Designing a nanobody against a Paenibacillus DUF1433 protein

A tyrosine on a loop, with methionine, proline and valine nearby, marks one part of the binding site on this DUF1433 domain-containing protein from Paenibacillus. The site also takes in strands rich in charged residues and a loop containing glycines.

Target sequence: MNKDEDAELISKAKTTAVQYLKEKYKLDVEITYAKKMPTYVNSKIDLRGHVIGHEKQEFSISVDYTTQKASGLGINPELEKVLIQNGTYPNTQNHLDK

Starting nanobody: QVQLVESGGGLVQPGGSLRLSCAASGRTEFIFYINWVRQPPGKGLEWVSGIYINDGDTTYADSVEGRFTIIRDNDKKMVYLQMTSLKTEDTAVYYCARTNFDDDDFDYEGQGTQVTVSS

Predicted starting complex, target first:
């Protein structure tokens, strides 16, 4: 049954993303969305969430479940301001272009 | 609340090139991944290519790898499919679409754009 295997992959991807954001950006986050991509498309789990206590400071990120590498961090304007003020925004991609 | 609208199709000869466009509008801030899918005459949907909006990471179906290139322009909210070395089997209606995780399918709302490869 692939559901149990997917749940384990998703749980590990959530842990990877939380640890990545804590270590690299000093953010304490909550994951609120996690979906595994169809295998024929890629090997990634797409995640969304926000900074704990600051629901408007939102992000998206992907984790490759075969390598456990995080990639493709996107942040909204509210979180971008925080990272700029904290001096931790040197090479983050901004997918929010409004 | 996201709208994806395709354009750029046409009639070309085998070996020719076309560039399809996908214009995104509405609530685009959390679009992770945009797909190109196609429906050949009398057949079901076939996935062609996809791109992550945040970092530009791309994937391609084996049948188009090396011939098609998916490209993003986040400032313009556009995704393109640059097609080269076109073959008659590339004839289809092409759609840009979001991935539908619940059905292992694709969400598309546009009418698609017709690509016809014929001598």
């Amino acid at each position: 049954m692939n559901k149990d295997e997917d749940a384990e992959l998703i749980s590990k991807a959530k842990t990877t993303a939380v640890q990545y954001l804590k270590e690299k950006y000093k953010l304490d986050v909550e994951i609120t969305y996690a979906k595994k991509m169809p295998t024929y498309v890629n090997s990634k789990i797409d995640l969304r969430g926000h900074v704990i206590g600051h629901e408007k400071q939102e992000f998206s990120i992907s984790v490759d479940y075969t390598t456990q590498k995080a990639s493709g961090l996107g942040i909204n304007p509210e979180l971008e301001k925080v990272l700029i003020q904290n001096g931790t925004y040197p090479n983050t991609q901004n997918h929010l272009d409004k | 609340q996201v709208q994806l609208v395709e354009s750029g199709g046409g009639l070309v000869q085998p070996g020719g090139s076309l560039r399809l466009s996908c214009a995104a509008s509405g609530r685009t801030e959390f679009i992770f991944y945009i797909n190109w899918v196609r429906q050949p005459p009398g057949k079901g949907l076939e996935w062609v290519s996809g791109i992550y909006i945040n970092d530009g990471d791309t994937t391609y179906a084996d049948s188009v790898e090396g011939r098609f290139t998916i490209i993003r322009d986040n400032d313009k909210k556009m995704v393109y499919l640059q097609m080269t070395s076109l073959k008659t089997e590339d004839t289809a209606v092409y759609y840009c679409a979001r991935t539908n995780f619940d059905d292992d399918d694709f969400d598309y709302e546009g009418q698609g754009t017709q690509v016809t490869v014929s001598s």

Every structure and outcome here is computed from a structural model, so the effects are plausible but unmeasured. Residues are numbered sequentially along each chain, not by an antibody scheme.

That tyrosine is target Y40, which binder W47 and F106 touch at the start. Each trial mutates the reference, meaning the best design so far, and is compared with it.

Trial 1. Do I53→L, N54→F and D55→E do anything to binding at all?

Prediction: Yes, they weaken it greatly. In the reference, binder N54 hydrogen-bonds to target S60 and the G72 backbone, binder D55 rests on that glycine, and I53 only grazes the target. The variant has no reliable pose. Phenylalanine cannot make asparagine's side-chain hydrogen bonds, which may contribute.

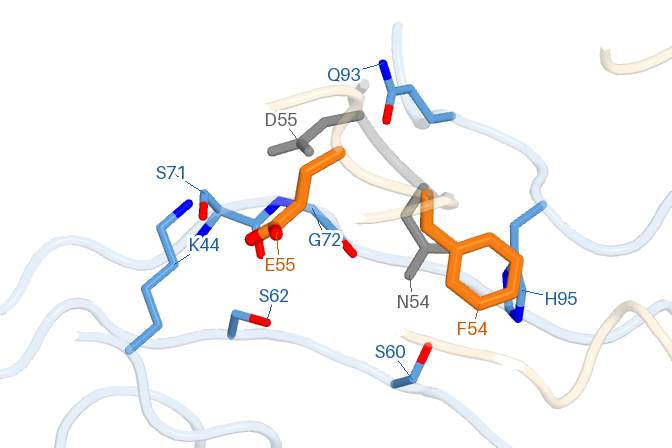
N54→F and D55→E laid onto the reference pose, with old side chains gray, new ones orange, and target residues, including S60 and G72, blue. Throughout, dashed lines are the polar contacts of just the one model drawn; a bond that most other predictions lack is treated as absent in the text.

Trial 2. Do E29→D and N54→D give better affinity than the reference has?

Prediction: No, far poorer affinity. Binder E29 only brushes target H95, so suspicion falls on position 54. Aspartate keeps asparagine's shape but adds charge and lacks its hydrogen-bond donor. The model cannot place this variant confidently, leaving that explanation tentative.

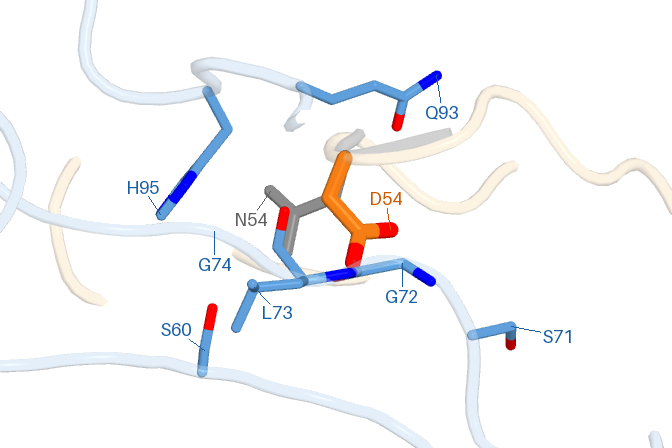
N54→D laid onto the reference pose, near target S60, G72 and L73.

Trial 3. How do F30→T, I31→Y and D104→K change affinity?

Prediction: They probably lower it sharply. Binder F30 lies against target R48, E58 and S60, while binder I31 and D104 make little or no contact. No dependable pose emerges, but losing the ring that covers those strand residues is a plausible cause.

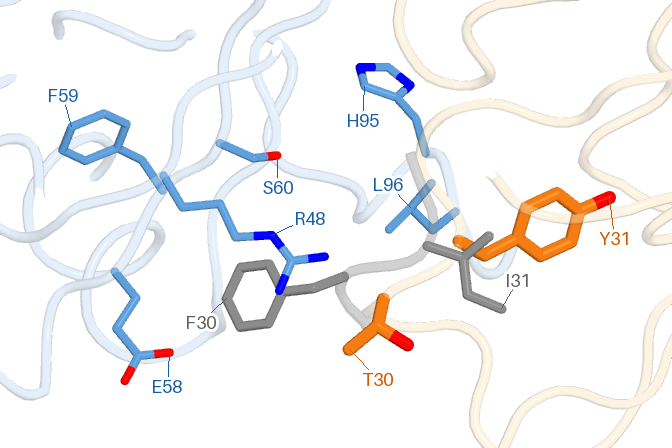
F30→T and I31→Y, with target R48, E58 and S60.

Trial 4. Do E29→Y and F106→I affect binding?

Prediction: Yes, they weaken it. Binder Y29 reaches target N76, but I106 loses the phenylalanine's contact with target Y40. Binder D55 gains a hydrogen bond to target S71, while binder T59 loses its bond to the target V41 backbone. The losses apparently outweigh the gains.

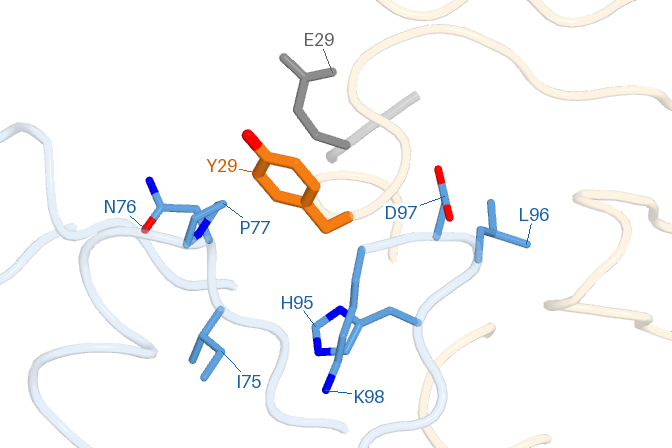
E29→Y, with target I75, N76 and H95.

Trial 5. Do E29→I and N54→T improve on the reference's affinity?

Prediction: No, affinity is poorer. The pose is uncertain, so new contacts cannot be read. Threonine is polar, but its short, branched side chain may not bridge target S60 and G72 as binder N54 does.

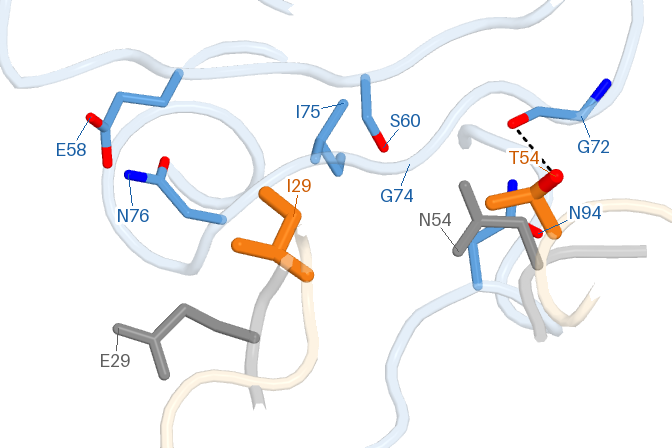
N54→T and E29→I, with target S60, G72 and N76.

Trial 6. What do E29→F, F32→P and T59→W do to affinity?

Prediction: They probably raise it, and this design becomes the reference. In a shifted pose, binder F29 meets target E58. Binder W59 trades threonine's hydrogen bond for packing against target V41, N42 and K44. Binder P32 touches target R48, whereas its predecessor covered target Y33, D46, L47 and S60. The new rings may bury more surface, though no mutation can be credited alone.

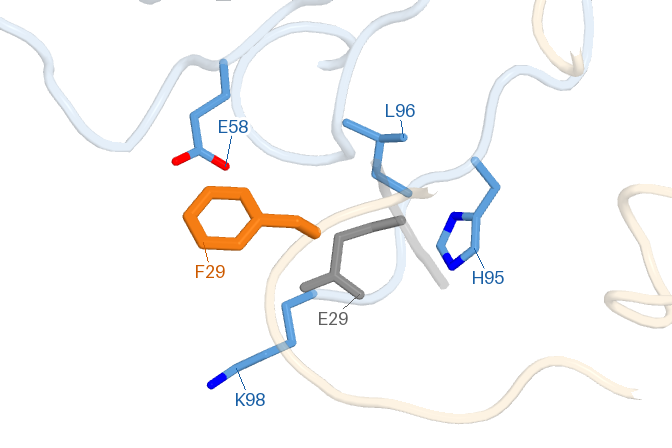
E29→F, with target E58, H95 and L96.

Trial 7. Do R27→Y and Y33→F make any difference to binding?

Prediction: Yes, they strengthen it, and both are carried forward. Binder position 27 goes from grazing target D97 to no lasting contact. Without its hydroxyl, binder residue 33 keeps target M37 and exchanges D46 for V41, plausibly a better match for a nonpolar ring. The pose moves, and binder Y52 gives up target S62 and G72 to hydrogen-bond with N42 and D46.

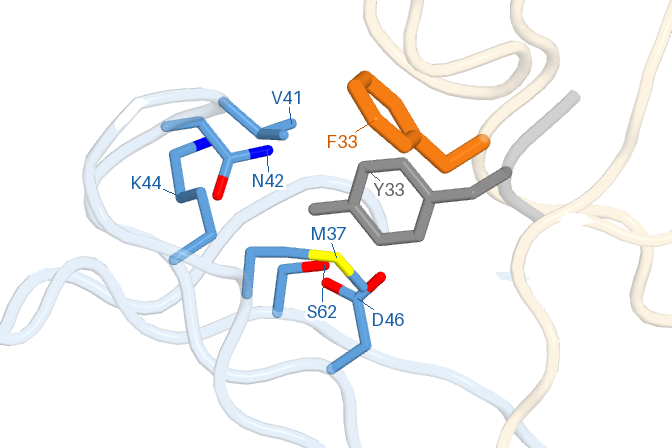
Binder Y33→F, with target M37, V41 and D46.

Trial 8. Do F29→E, D55→E and W59→T give better affinity than the reference has?

Prediction: No, much poorer affinity. Binder F29 now lies on target I75 and N76, contacts that glutamate loses. Binder T59 returns to target V41, giving up tryptophan's packing on N42 and K44. Binder E55 leaves target S71 and G72 for a salt bridge with K44, which seemingly cannot make up for the missing rings.

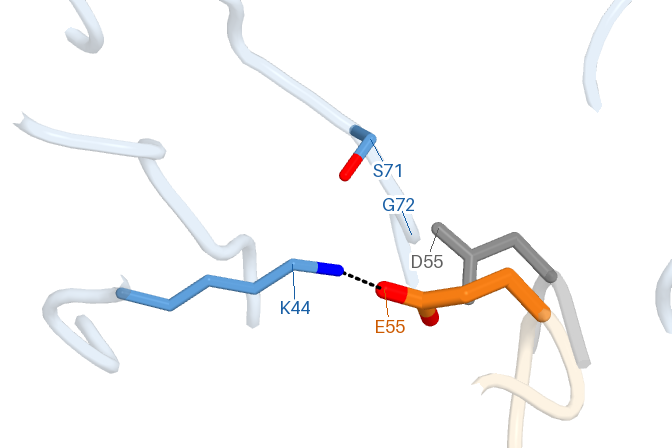
D55→E, with target K44, S71 and G72.

Trial 9. How do D103→G and F106→D change affinity?

Prediction: They probably lower it. The backbone hydrogen bond from binder D103 to target K35 disappears, as does the light touch of binder F106 on target Y40 and V41, and the pose shifts. A flexible glycine and a new charge may unsettle this binder loop.

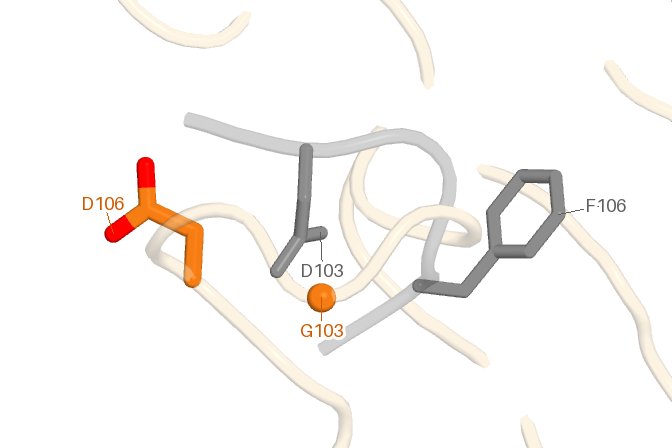
F106→D and D103→G, with the old binder laid onto the new pose and no target residue near enough to draw.

Trial 10. Do N54→F and D57→K do anything to binding?

Prediction: Yes, they weaken it severely. In the reference, binder N54 bonds to the target G72 backbone, and binder D57 forms a salt bridge with target K44. The variant cannot be placed reliably, but a bulky ring could crowd the glycine, and the lysines could repel each other.

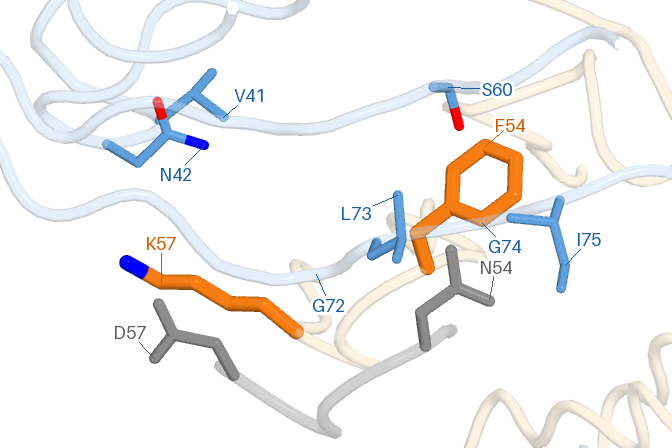
N54→F and D57→K, with target N42, G72 and L73.

Trial 11. Is affinity better with F30→Q, Y52→D and F101→L?

Prediction: No, it is far poorer. The replaced rings all meet the target: binder F30 at target E58 to S60, binder Y52 at target N42, K44 and D46, and binder F101 at target Y33 and R48. With no trustworthy pose, lost packing and repulsion from target D46 remain only possibilities.

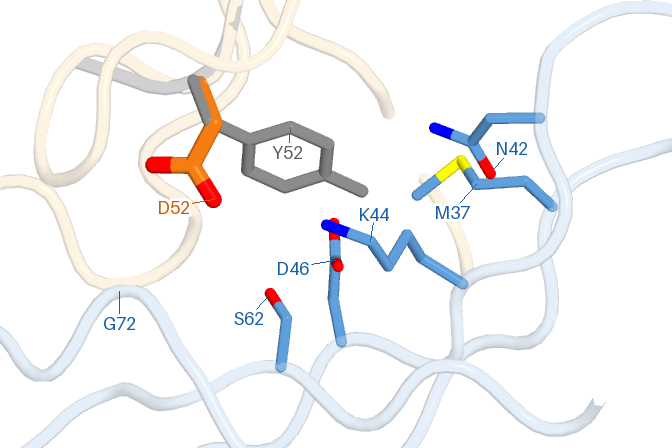
Y52→D laid onto the reference pose, near target N42, K44 and D46.

Trial 12. How do F29→M and F106→G alter affinity?

Prediction: They probably lower it greatly. Binder M29 keeps target I75 and N76 and adds G74, while binder G106 has no steady partner. As the pose shifts, binder T99, F101 and D103 lose contacts with target M37, R48 and K35, respectively. F106 may therefore support its own loop despite scarcely touching the target.

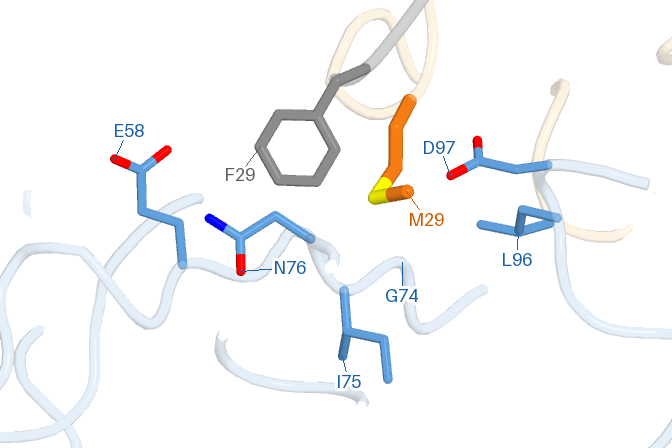
F29→M, with target G74, I75 and N76.

Trial 13. Do F30→I, Y52→F and N100→R affect binding at all?

Prediction: Yes, they weaken it greatly, leaving no convincing pose. Phenylalanine lacks the hydroxyl with which binder Y52 can bond to target N42 and D46, a possible cause. However, binder F30 also loses its ring beside target S60, and arginine brings positive charge near target K35.

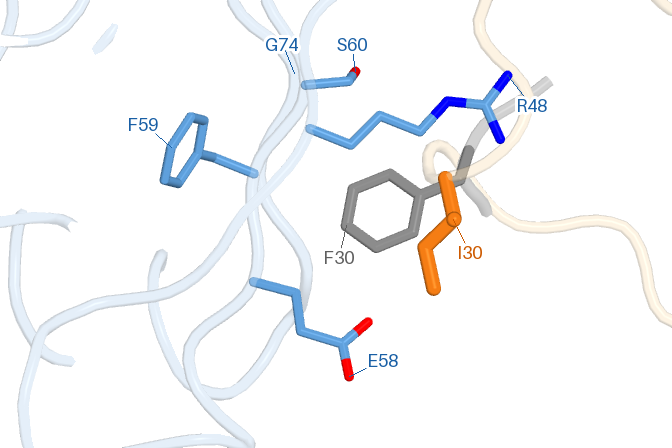
F30→I, with target R48, E58 and S60.

Trial 14. Do F29→S and D104→N give better affinity than the reference has?

Prediction: No, far poorer affinity. Binder S29 loses target I75 and N76, and binder N104 touches target P38 in place of a salt bridge with K35. In the shifted pose, binder F33 gains contacts while F30 leaves target E58 to S60. Both the lost bulk and the lost charge may matter.

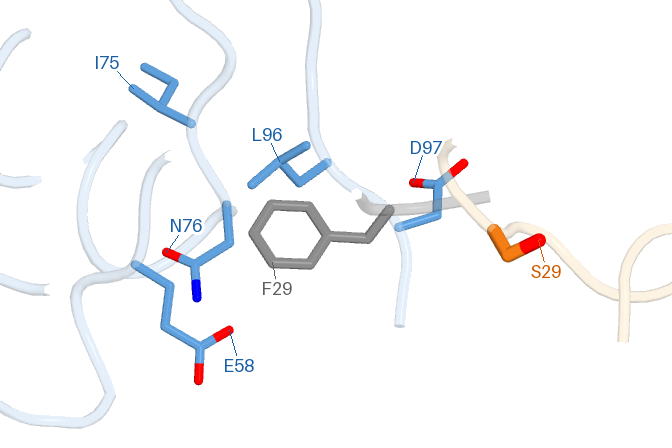
F29→S, with target I75, N76 and D97.

Trial 15. How do I34→L and T99→I change affinity?

Prediction: They probably raise it, making this the new reference. Binder residue 99 moves from target K35 and M37 to M37 and P38, nonpolar partners that should suit isoleucine. Binder D55 gains a hydrogen bond to the target G72 backbone, although binder F30 leaves target E58 to S60. Binder position 34 has no steady contact before or after, but could act indirectly.

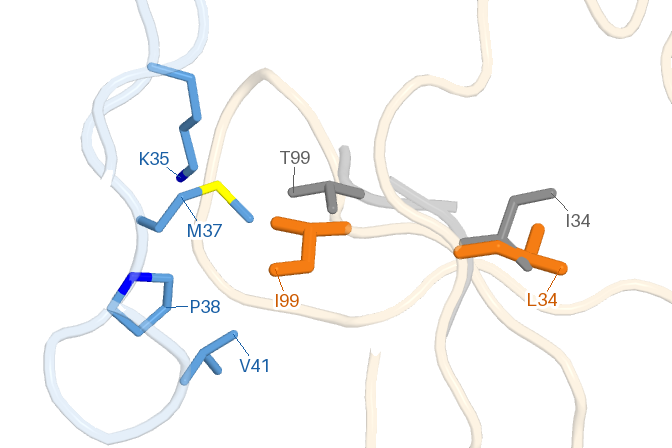
T99→I and I34→L, with target K35, M37 and P38.

Trial 16. Do N54→V, W59→Q and N100→Y do anything to binding?

Prediction: Yes, they weaken it sharply. Binder V54 loses the bond to target G72 and sits against G74 and N94. Binder Q59 adds a hydrogen bond to target N42, and binder residue 100 still only skims target K35. The pose changes, parting binder I99 from target M37 and breaking the bonds of binder D103 and D104 to target K35. Losing the anchor at position 54 may set this off.

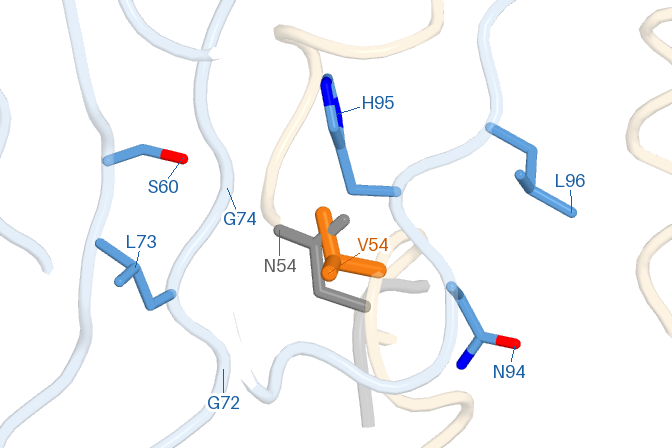
N54→V, with target G72, G74 and N94.

The best design overall comes from trial 15 and carries R27→Y, E29→F, F32→P, Y33→F, I34→L, T59→W and T99→I. It is predicted to bind far better than the start, with a confidently modelled interface.

Final sequence: QVQLVESGGGLVQPGGSLRLSCAASGYTFFIPFLNWVRQPPGKGLEWVSGIYINDGDTWYADSVEGRFTIIRDNDKKMVYLQMTSLKTEDTAVYYCARINFDDDDFDYEGQGTQVTVSS

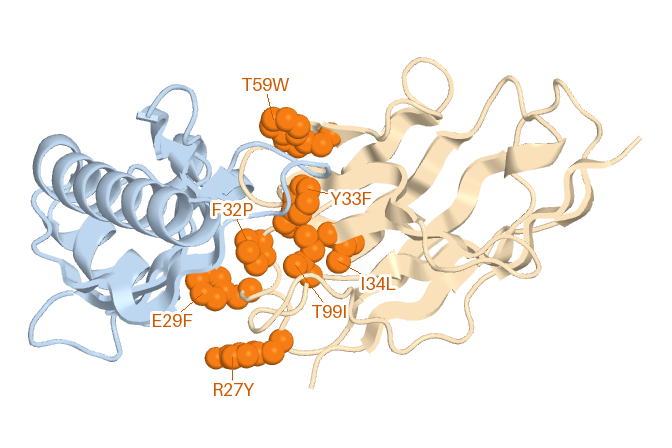
The whole final complex, with the target pale blue, the binder pale orange, and side chains that differ from the start as orange spheres.

What does this target want from a binder?

Because the mutations always come in groups, preferences at single positions are inferences. The predictions favor nonpolar side chains against the target loop from M37 to V41, supplied by binder F33, W47 and I99. They also favor large rings elsewhere: binder F29 against target I75 and N76, binder W59 against target N42, and binder F30 and F101 beside target R48.

Among polar contacts, they favor binder N54 and D55 at the target G72 backbone and binder Y52 bonding to target N42 and D46. Acidic binder D57 and D104 suit target K44 and K35, respectively, with the backbone of binder D103 also holding that last lysine. The changes to avoid are those that recur in designs predicted to bind less well: replacing binder N54, Y52 or F30, putting a small or acidic residue at 29, removing the negative charge at 104, or taking away the ring at 106.